# A minibinder against a methylated-DNA--[protein]-cysteine S-methyltransferase

The target was a methylated-DNA--[protein]-cysteine S-methyltransferase from a Chloroflexota bacterium, and the binder was a 71-residue miniprotein. All structures and outcomes here are computer predictions, not laboratory measurements.

Target sequence: MEPAWVEDQLSGKRRMQFDLRGLTAFQQAVLRKTLEIPRGQVRPYGWIAREIGHPAAVRAVGSALANNPIPYFIPCHRVIRTDGLIGNYGGGGPEAKKSILTMEGVELKRLQQMAKSGLRYEGVRSTRVFCFPTCYHGRSAKAENVVLFHDESEAYAAGYRPCKHCRPAAVA

Starting design: SKSISELSKEGFPTLVLAFKYDLKKNPGIDPEELKKKFVKKQFSKLVSNKNFFIDLSEEEFFKIFEYFEKQ

In silico complex, binder last:
Amino acid sequence: MEPAWVEDQLSGKRRMQFDLRGLTAFQQAVLRKTLEIPRGQVRPYGWIAREIGHPAAVRAVGSALANNPIPYFIPCHRVIRTDGLIGNYGGGGPEAKKSILTMEGVELKRLQQMAKSGLRYEGVRSTRVFCFPTCYHGRSAKAENVVLFHDESEAYAAGYRPCKHCRPAAVA
Amino acid sequence: SKSISELSKEGFPTLVLAFKYDLKKNPGIDPEELKKKFVKKQFSKLVSNKNFFIDLSEEEFFKIFEYFEKQ
């Protein structure tokens, strides 16, 4: 294999490009925000809605992701429901989405267990920062350093602040 | 038109994982035969996609896929 040739094909030369003309500004905003979700992490649909300035538009975000014209190249499989349900996926349906997320290192069983208990966030005792459960900056090797929260109010009352990387809650 | 160049780097790793899922679902099929079918199908979908420009041959696309598969 010739790594230099592969990088040349992918280095911003015009051989592979998205053409998002014909999509609404809302659809484009949803897709661009989805690109920010790292491999091995997930975000709820409501996070997308809040991050693009339309916090009430959760269903519309879901529709925009369902109509993602390029499902593998824009990682809509990394957006899931807060209740731990996977949701639909244009790249092969919910089973494919679950399998791809698992292979990316997402602990879906753990997320579903947390959701059944109404738990949405992980806090780190030593830093007093709370994150989404899949955030790299909030993950701990030791269970005793992790605190689980049902909502933002509970985390704030306990003296925790939102992670600047995954932004699990609106900043003031 | 707008281009999001960093997306190309994410797309092939995701395609590889999608192929690995397809492989798990089809344990009785020759993996190389399944790979050729999978990649050809995905290439054809991108060529016909109005939201995607691709100036690669099928053979070039397959080479890139195999590069990421072996990573």

The starting binder laid its first helix across the target's Phe18, Tyr72 and Phe73, continuing to the helix bearing Ile100 and Met103. Its second helix also touched Phe73. A short binder strand and its flanking loops formed backbone hydrogen bonds with the target's Arg15, Gln17 and Asp19, while the third helix rested near the target's N-terminus.

Each step made substitutions in the best design so far and was compared with it.

## Step 1: glycine 11 to tyrosine, asparagine 49 to isoleucine

The binder's Gly11 grazed the target's Tyr72 and Phe73, and Asn49 hydrogen-bonded to the backbone of target Pro69. Predicted affinity fell, and both substitutions were dropped. Tyr11 packed against target Met16, Tyr72 and Phe73, and Ile49 against Phe18, but the binder shifted and its Phe12 and Leu15 lost Phe73. Crowding by the new ring or loss of the hydrogen bond could have been responsible.

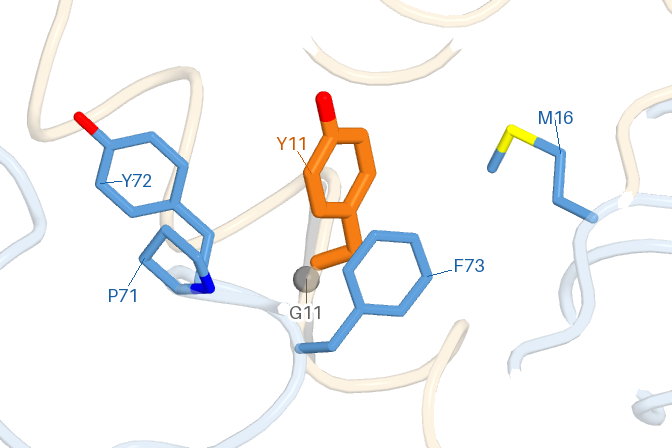
Glycine 11 to tyrosine beside Met16, Tyr72 and Phe73, with the old side chain gray, the new one orange and target residues blue. Only one of the repeated predictions is pictured each time, with dashes for its possible hydrogen bonds; the discussion ignores those that don't recur across predictions.

## Step 2: leucine 7 to histidine, asparagine 51 to glutamine

Binder Leu7 lay against target Phe18 and Leu35, while Asn51 touched Pro69 and hydrogen-bonded to Asp19. Predicted affinity held level, so the starting design stayed. His7 retained only Leu35. Gln51 kept the backbone pairing with Asp19 and reached Leu23 and Ile70, perhaps offsetting the loss of its other hydrogen bond.

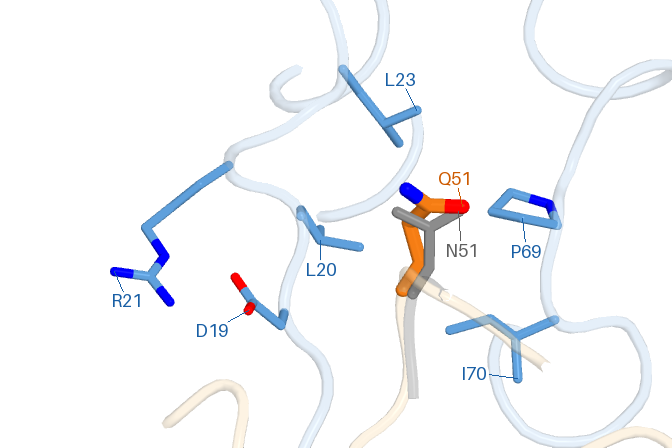
Asparagine 51 to glutamine near target Asp19, Leu23, Pro69 and Ile70.

## Step 3: leucine 46 to glutamate

Leu46, in the binder's second helix, packed against target Phe73. The substitution was predicted to weaken binding greatly and was discarded. Glu46 found no lasting partner, and contacts in and beside the binder's strand also disappeared. An aromatic surface offers a carboxylate little compensation for shedding water, which probably explains the penalty.

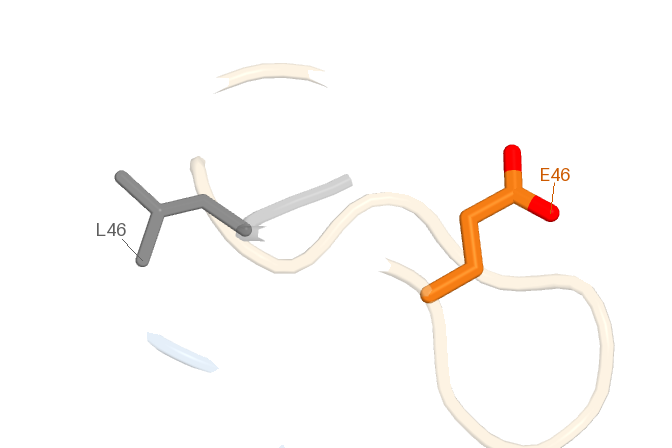
Leucine 46 to glutamate, with the old binder laid onto the new pose and no target residue near enough to draw.

## Step 4: alanine 18 to valine, tyrosine 21 to arginine

The binder's Ala18 touched target Tyr72, and Tyr21 covered Glu95, Ala96 and Ser99. The pair scored below the starting design and was set aside. Val18 reached target Ile100 as binder Leu17 lost it, and Arg21 no longer touched Glu95, despite their opposite charges. Branched valine may have fitted poorly, or the flat tyrosine ring may have been missed.

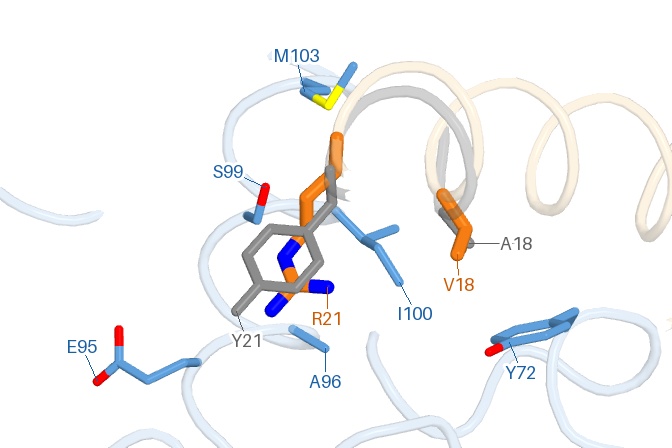
Alanine 18 to valine and tyrosine 21 to arginine, facing target Tyr72, Glu95, Ala96, Ser99 and Ile100.

## Step 5: leucine 7 to histidine, lysine 63 to arginine

Binder Leu7 contacted target Phe18 and Leu35, and Lys63 rested on Trp5. Predicted affinity rose, and this became the best design so far. His7 kept both partners this time, while Arg63 touched Met1 as well as Trp5. Histidine and arginine have planar groups that can lie against aromatic rings, but neither was tested alone, so the credit belonged to the pair.

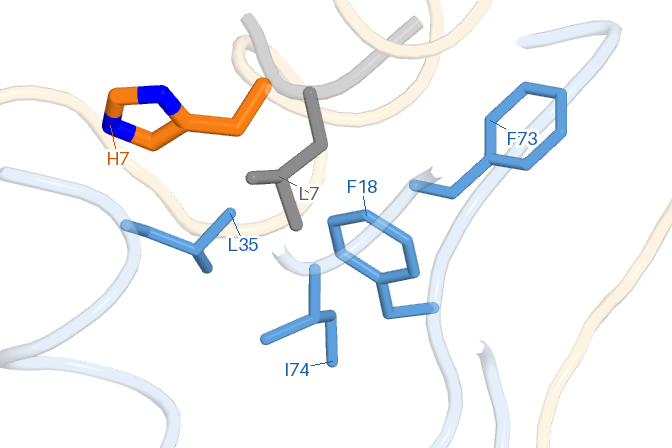
Leucine 7 to histidine beside target Phe18 and Leu35.

## Step 6: serine 8 to isoleucine

The binder's Ser8 touched target Met16 and hydrogen-bonded to its backbone. The predicted effect was positive, and Ile8 was carried forward with His7 and Arg63. Isoleucine packed against target Met16, Gln17, Phe18 and Phe73. Covering this largely nonpolar patch was apparently worth more than serine's hydrogen bond.

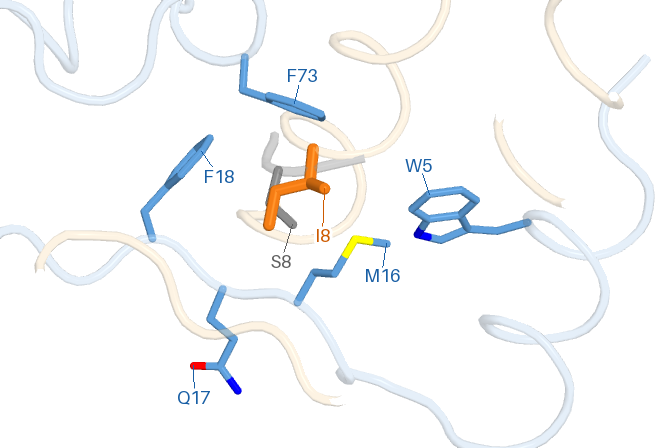
Serine 8 to isoleucine among target Met16, Gln17, Phe18 and Phe73.

## Step 7: lysine 9 to arginine

Binder Lys9 had no persistent target contact in the best design so far. Predicted affinity was essentially unchanged, and lysine stayed. Arg9 formed a salt bridge with target Glu7 and touched Leu10. Such ion pairs often add little when water competes for both charges, as it may have here.

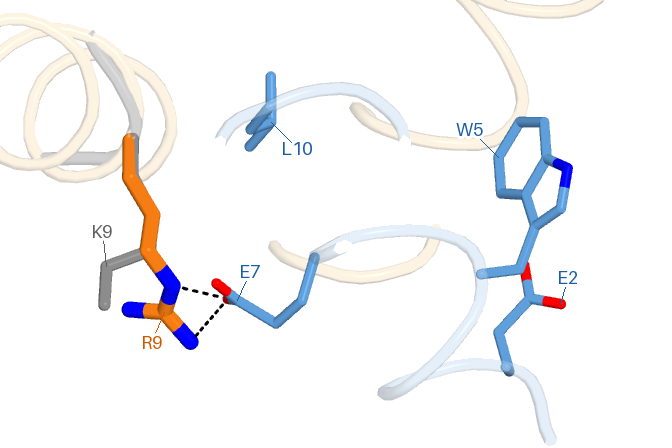
Lysine 9 to arginine near target Glu7 and Leu10.

## Step 8: glutamine 42 to asparagine, leucine 56 to tryptophan

Binder Gln42 skimmed target Tyr72, and Leu56 packed on Arg15 and Met16. Together the substitutions were predicted to impair binding, and neither was kept. Asn42 remained marginal. Trp56 added target Leu10 and a hydrogen bond to Gln9, but binder Ile8 and Phe52 lost Gln17, and Ile54 lost Met16. The large ring may have disturbed the adjoining strand.

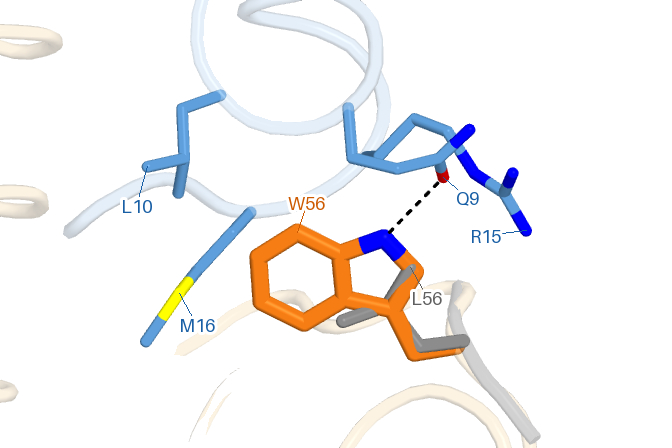
Leucine 56 to tryptophan beside target Gln9, Leu10, Arg15 and Met16.

## Step 9: proline 13 to aspartate, phenylalanine 52 to alanine

The binder's Pro13 met target Arg39, and Phe52 spanned Met16, Gln17, Phe18 and Ile70. The variant scored on a par with the best design so far and was not adopted. Asp13 and Ala52 made only glancing contacts. The contacts did not explain why losing so much packing cost so little.

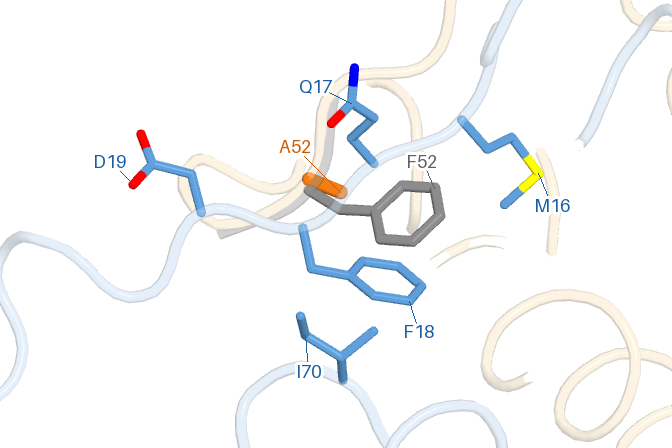
Phenylalanine 52 to alanine opposite target Met16, Gln17, Phe18 and Ile70.

## Step 10: asparagine 51 to glutamine, leucine 56 to tryptophan

Binder Asn51 hydrogen-bonded to target Asp19 and touched Pro69 and Ile70, while Leu56 lay on Arg15 and Met16. The predicted effect was negative, so both original residues stayed. Gln51 kept its bonds to Asp19 but exchanged its packing partners for Phe18 and Leu23. Trp56 again reached Gln9 and Leu10. Because Gln51 had been tolerated in step 2, tryptophan was the likelier cause.

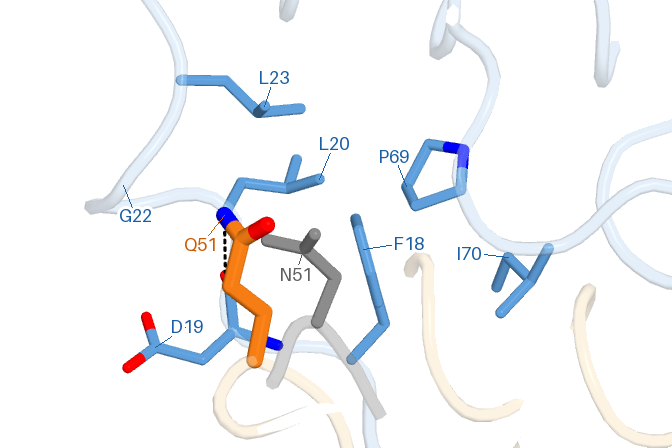
Asparagine 51 to glutamine near target Phe18, Asp19, Leu23, Pro69 and Ile70.

## Step 11: phenylalanine 53 to glycine, leucine 56 to tryptophan

The binder's Phe53 packed on target Arg15 and Gln17, pairing with the latter's backbone, and Leu56 touched Arg15 and Met16. Predicted affinity fell, and the pair was rejected. Gly53 preserved only the backbone pairing, and Trp56 gained Gln9 and Leu10 but lost Arg15. Flexible glycine may have loosened the strand, although its effect could not be separated from tryptophan's.

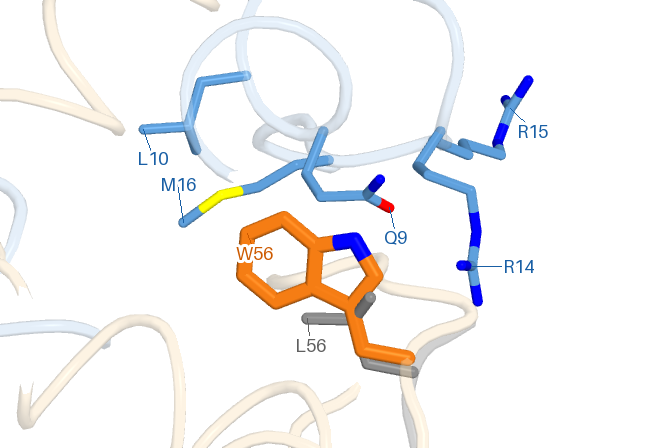
Leucine 56 to tryptophan with target Gln9, Leu10, Arg15 and Met16.

## Step 12: phenylalanine 53 to lysine, leucine 56 to tryptophan

Binder Phe53 again started against target Arg15 and Gln17, and Leu56 against Arg15 and Met16. This combination scored below the best design so far and was abandoned. Lys53 kept the backbone pairing and touched target Asp19, but came close to the like-charged Arg21. Trp56 sat as in step 8, and binder Asp55 lost a hydrogen bond to Arg15. Repulsion, bulk or both may have contributed.

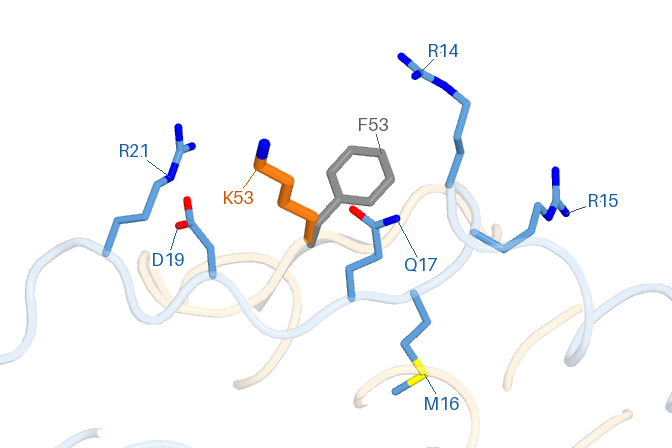
Phenylalanine 53 to lysine near target Arg15, Gln17, Asp19 and Arg21.

## Step 13: leucine 15 to tyrosine, leucine 56 to phenylalanine

The binder's Leu15 contacted target Tyr72, and Leu56 contacted Arg15 and Met16. The substitutions were predicted to weaken binding, and both leucines were retained. Tyr15 added target Phe73, while Phe56 added Gln9 and Leu10. These gains did not explain the decline, though it fitted the pattern for aromatic residues at position 56.

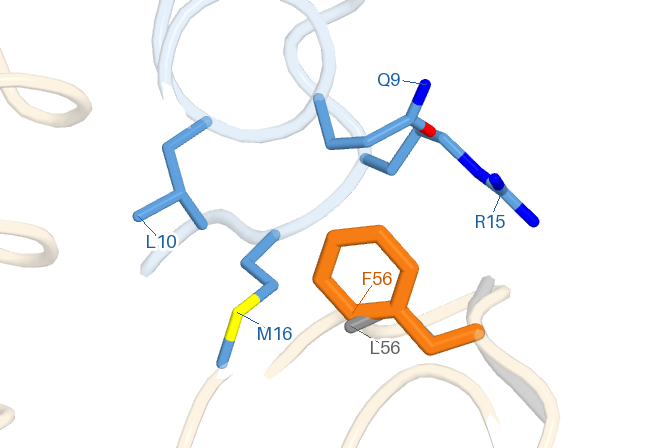
Leucine 56 to phenylalanine beside target Gln9, Leu10, Arg15 and Met16.

## Step 14: alanine 18 to glycine, phenylalanine 52 to leucine

Binder Ala18 sat against target Tyr72, and Phe52 against Met16, Gln17, Phe18 and Ile70. The predicted effect was negative, and neither substitution survived. Gly18 only brushed Tyr72 and Ile100, and Leu52 kept just Met16 and Phe18. Since even alanine had been tolerated at position 52, suspicion fell on glycine, which removes a methyl group and tends to destabilize helices.

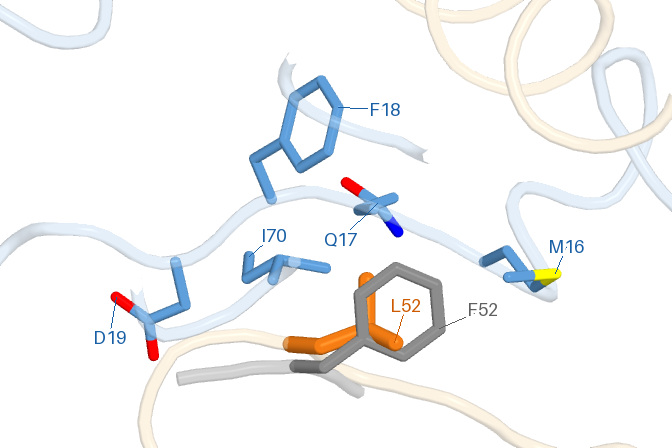
Phenylalanine 52 to leucine facing target Met16, Gln17, Phe18 and Ile70.

## Step 15: serine 5 to tyrosine, phenylalanine 52 to methionine

The binder's Ser5 had no regular partner, whereas Phe52 covered target Met16 through Phe18 and Ile70. Predicted affinity hardly moved, and the pair was not kept. Tyr5 reached target Arg14, and Met52 retained the ring's partners except Gln17. Flexible, nonpolar methionine seemed an adequate stand-in.

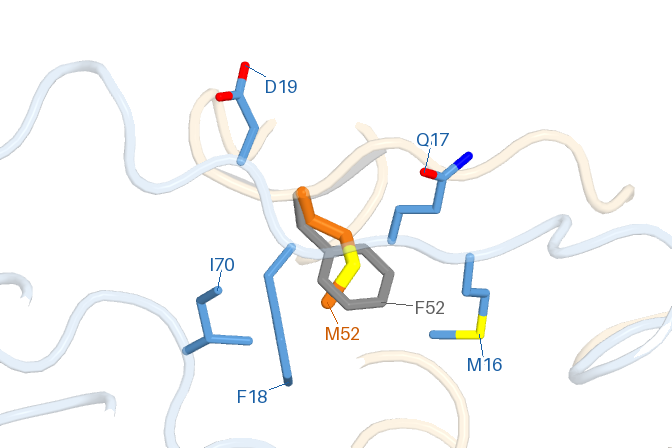
Phenylalanine 52 to methionine near target Met16, Phe18 and Ile70.

## Step 16: leucine 17 to tyrosine

Binder Leu17 packed on target Ile100, Met103 and Glu104. The variant scored level with the best design so far, so leucine remained. Tyr17 touched the same residues, suggesting that this site had room for a ring but offered it nothing extra.

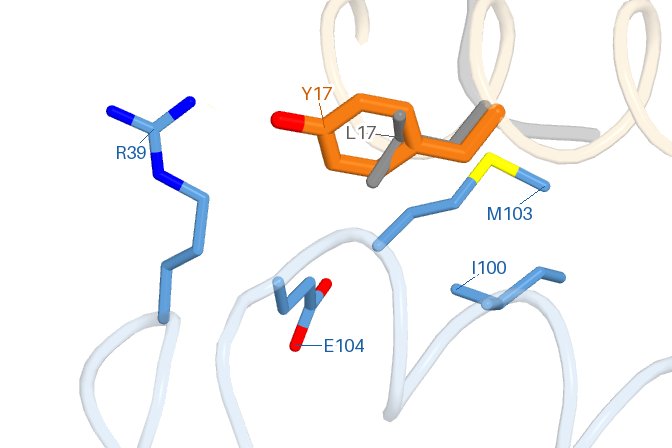
Leucine 17 to tyrosine against target Ile100, Met103 and Glu104.

## Step 17: glutamine 42 to glutamate, phenylalanine 52 to tyrosine

The binder's Gln42 lightly touched target Tyr72, and Phe52 lay on Met16, Gln17, Phe18 and Ile70. Predicted affinity fell sharply, and both substitutions were discarded. Glu42 packed against Tyr72. Tyr52 kept the old partners, but binder Ile4 and Ile8 lost target Phe18. A charge or hydroxyl pressed into nonpolar surroundings could have caused the drop, though neither was tested separately.

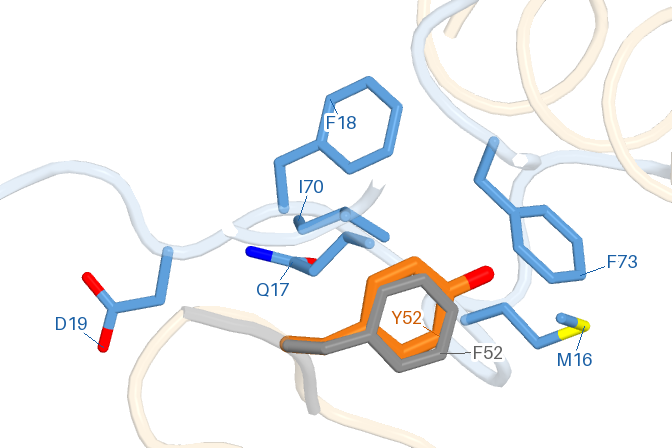
Phenylalanine 52 to tyrosine among target Met16, Phe18, Ile70 and Phe73.

## The final design

The best design overall came from step 6, combining leucine 7 to histidine, serine 8 to isoleucine and lysine 63 to arginine. It scored above the start and had a confidently predicted interface, although Arg63 made no steady target contact in it.

Final design: SKSISEHIKEGFPTLVLAFKYDLKKNPGIDPEELKKKFVKKQFSKLVSNKNFFIDLSEEEFFRIFEYFEKQ

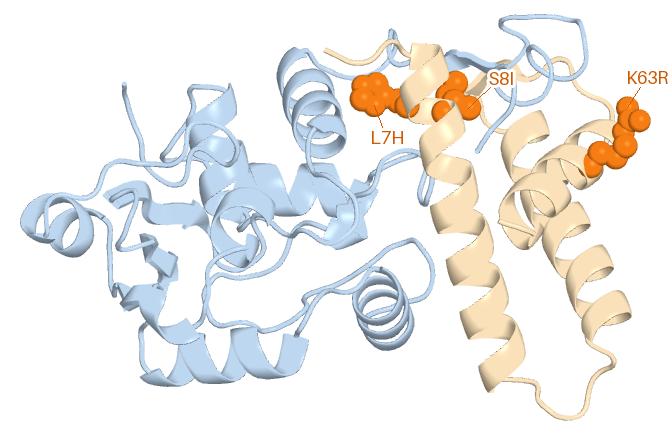
The final complex, with the target pale blue, the binder pale orange and side chains that differ from the start as orange spheres.

## What this target wants from a binder

The predictions favored nonpolar cover over the target's Met16, Phe18, Tyr72 and Phe73. The clearest evidence was for isoleucine at binder position 8 and leucine at 46, with Phe12 and Leu15 completing the patch. Histidine at 7 and arginine at 63 were favored as a pair. Toward the target's Glu95 to Glu104 helix, the favored arrangement was leucine or tyrosine at binder position 17, small Ala18 and aromatic Tyr21.

Binder residues 51 to 55 supplied backbone hydrogen bonds that were largely preserved as side chains changed. Position 52 tolerated alanine or methionine in paired substitutions, while compact leucine remained the choice at 56.

The predictions argued most directly against a negative charge at binder position 46. Paired substitutions also cautioned against aromatic residues at 56, glycine or valine at 18, glycine or lysine at 53, Tyr11 with Ile49, and especially Glu42 with Tyr52. Extra contacts alone did not reliably raise predicted affinity.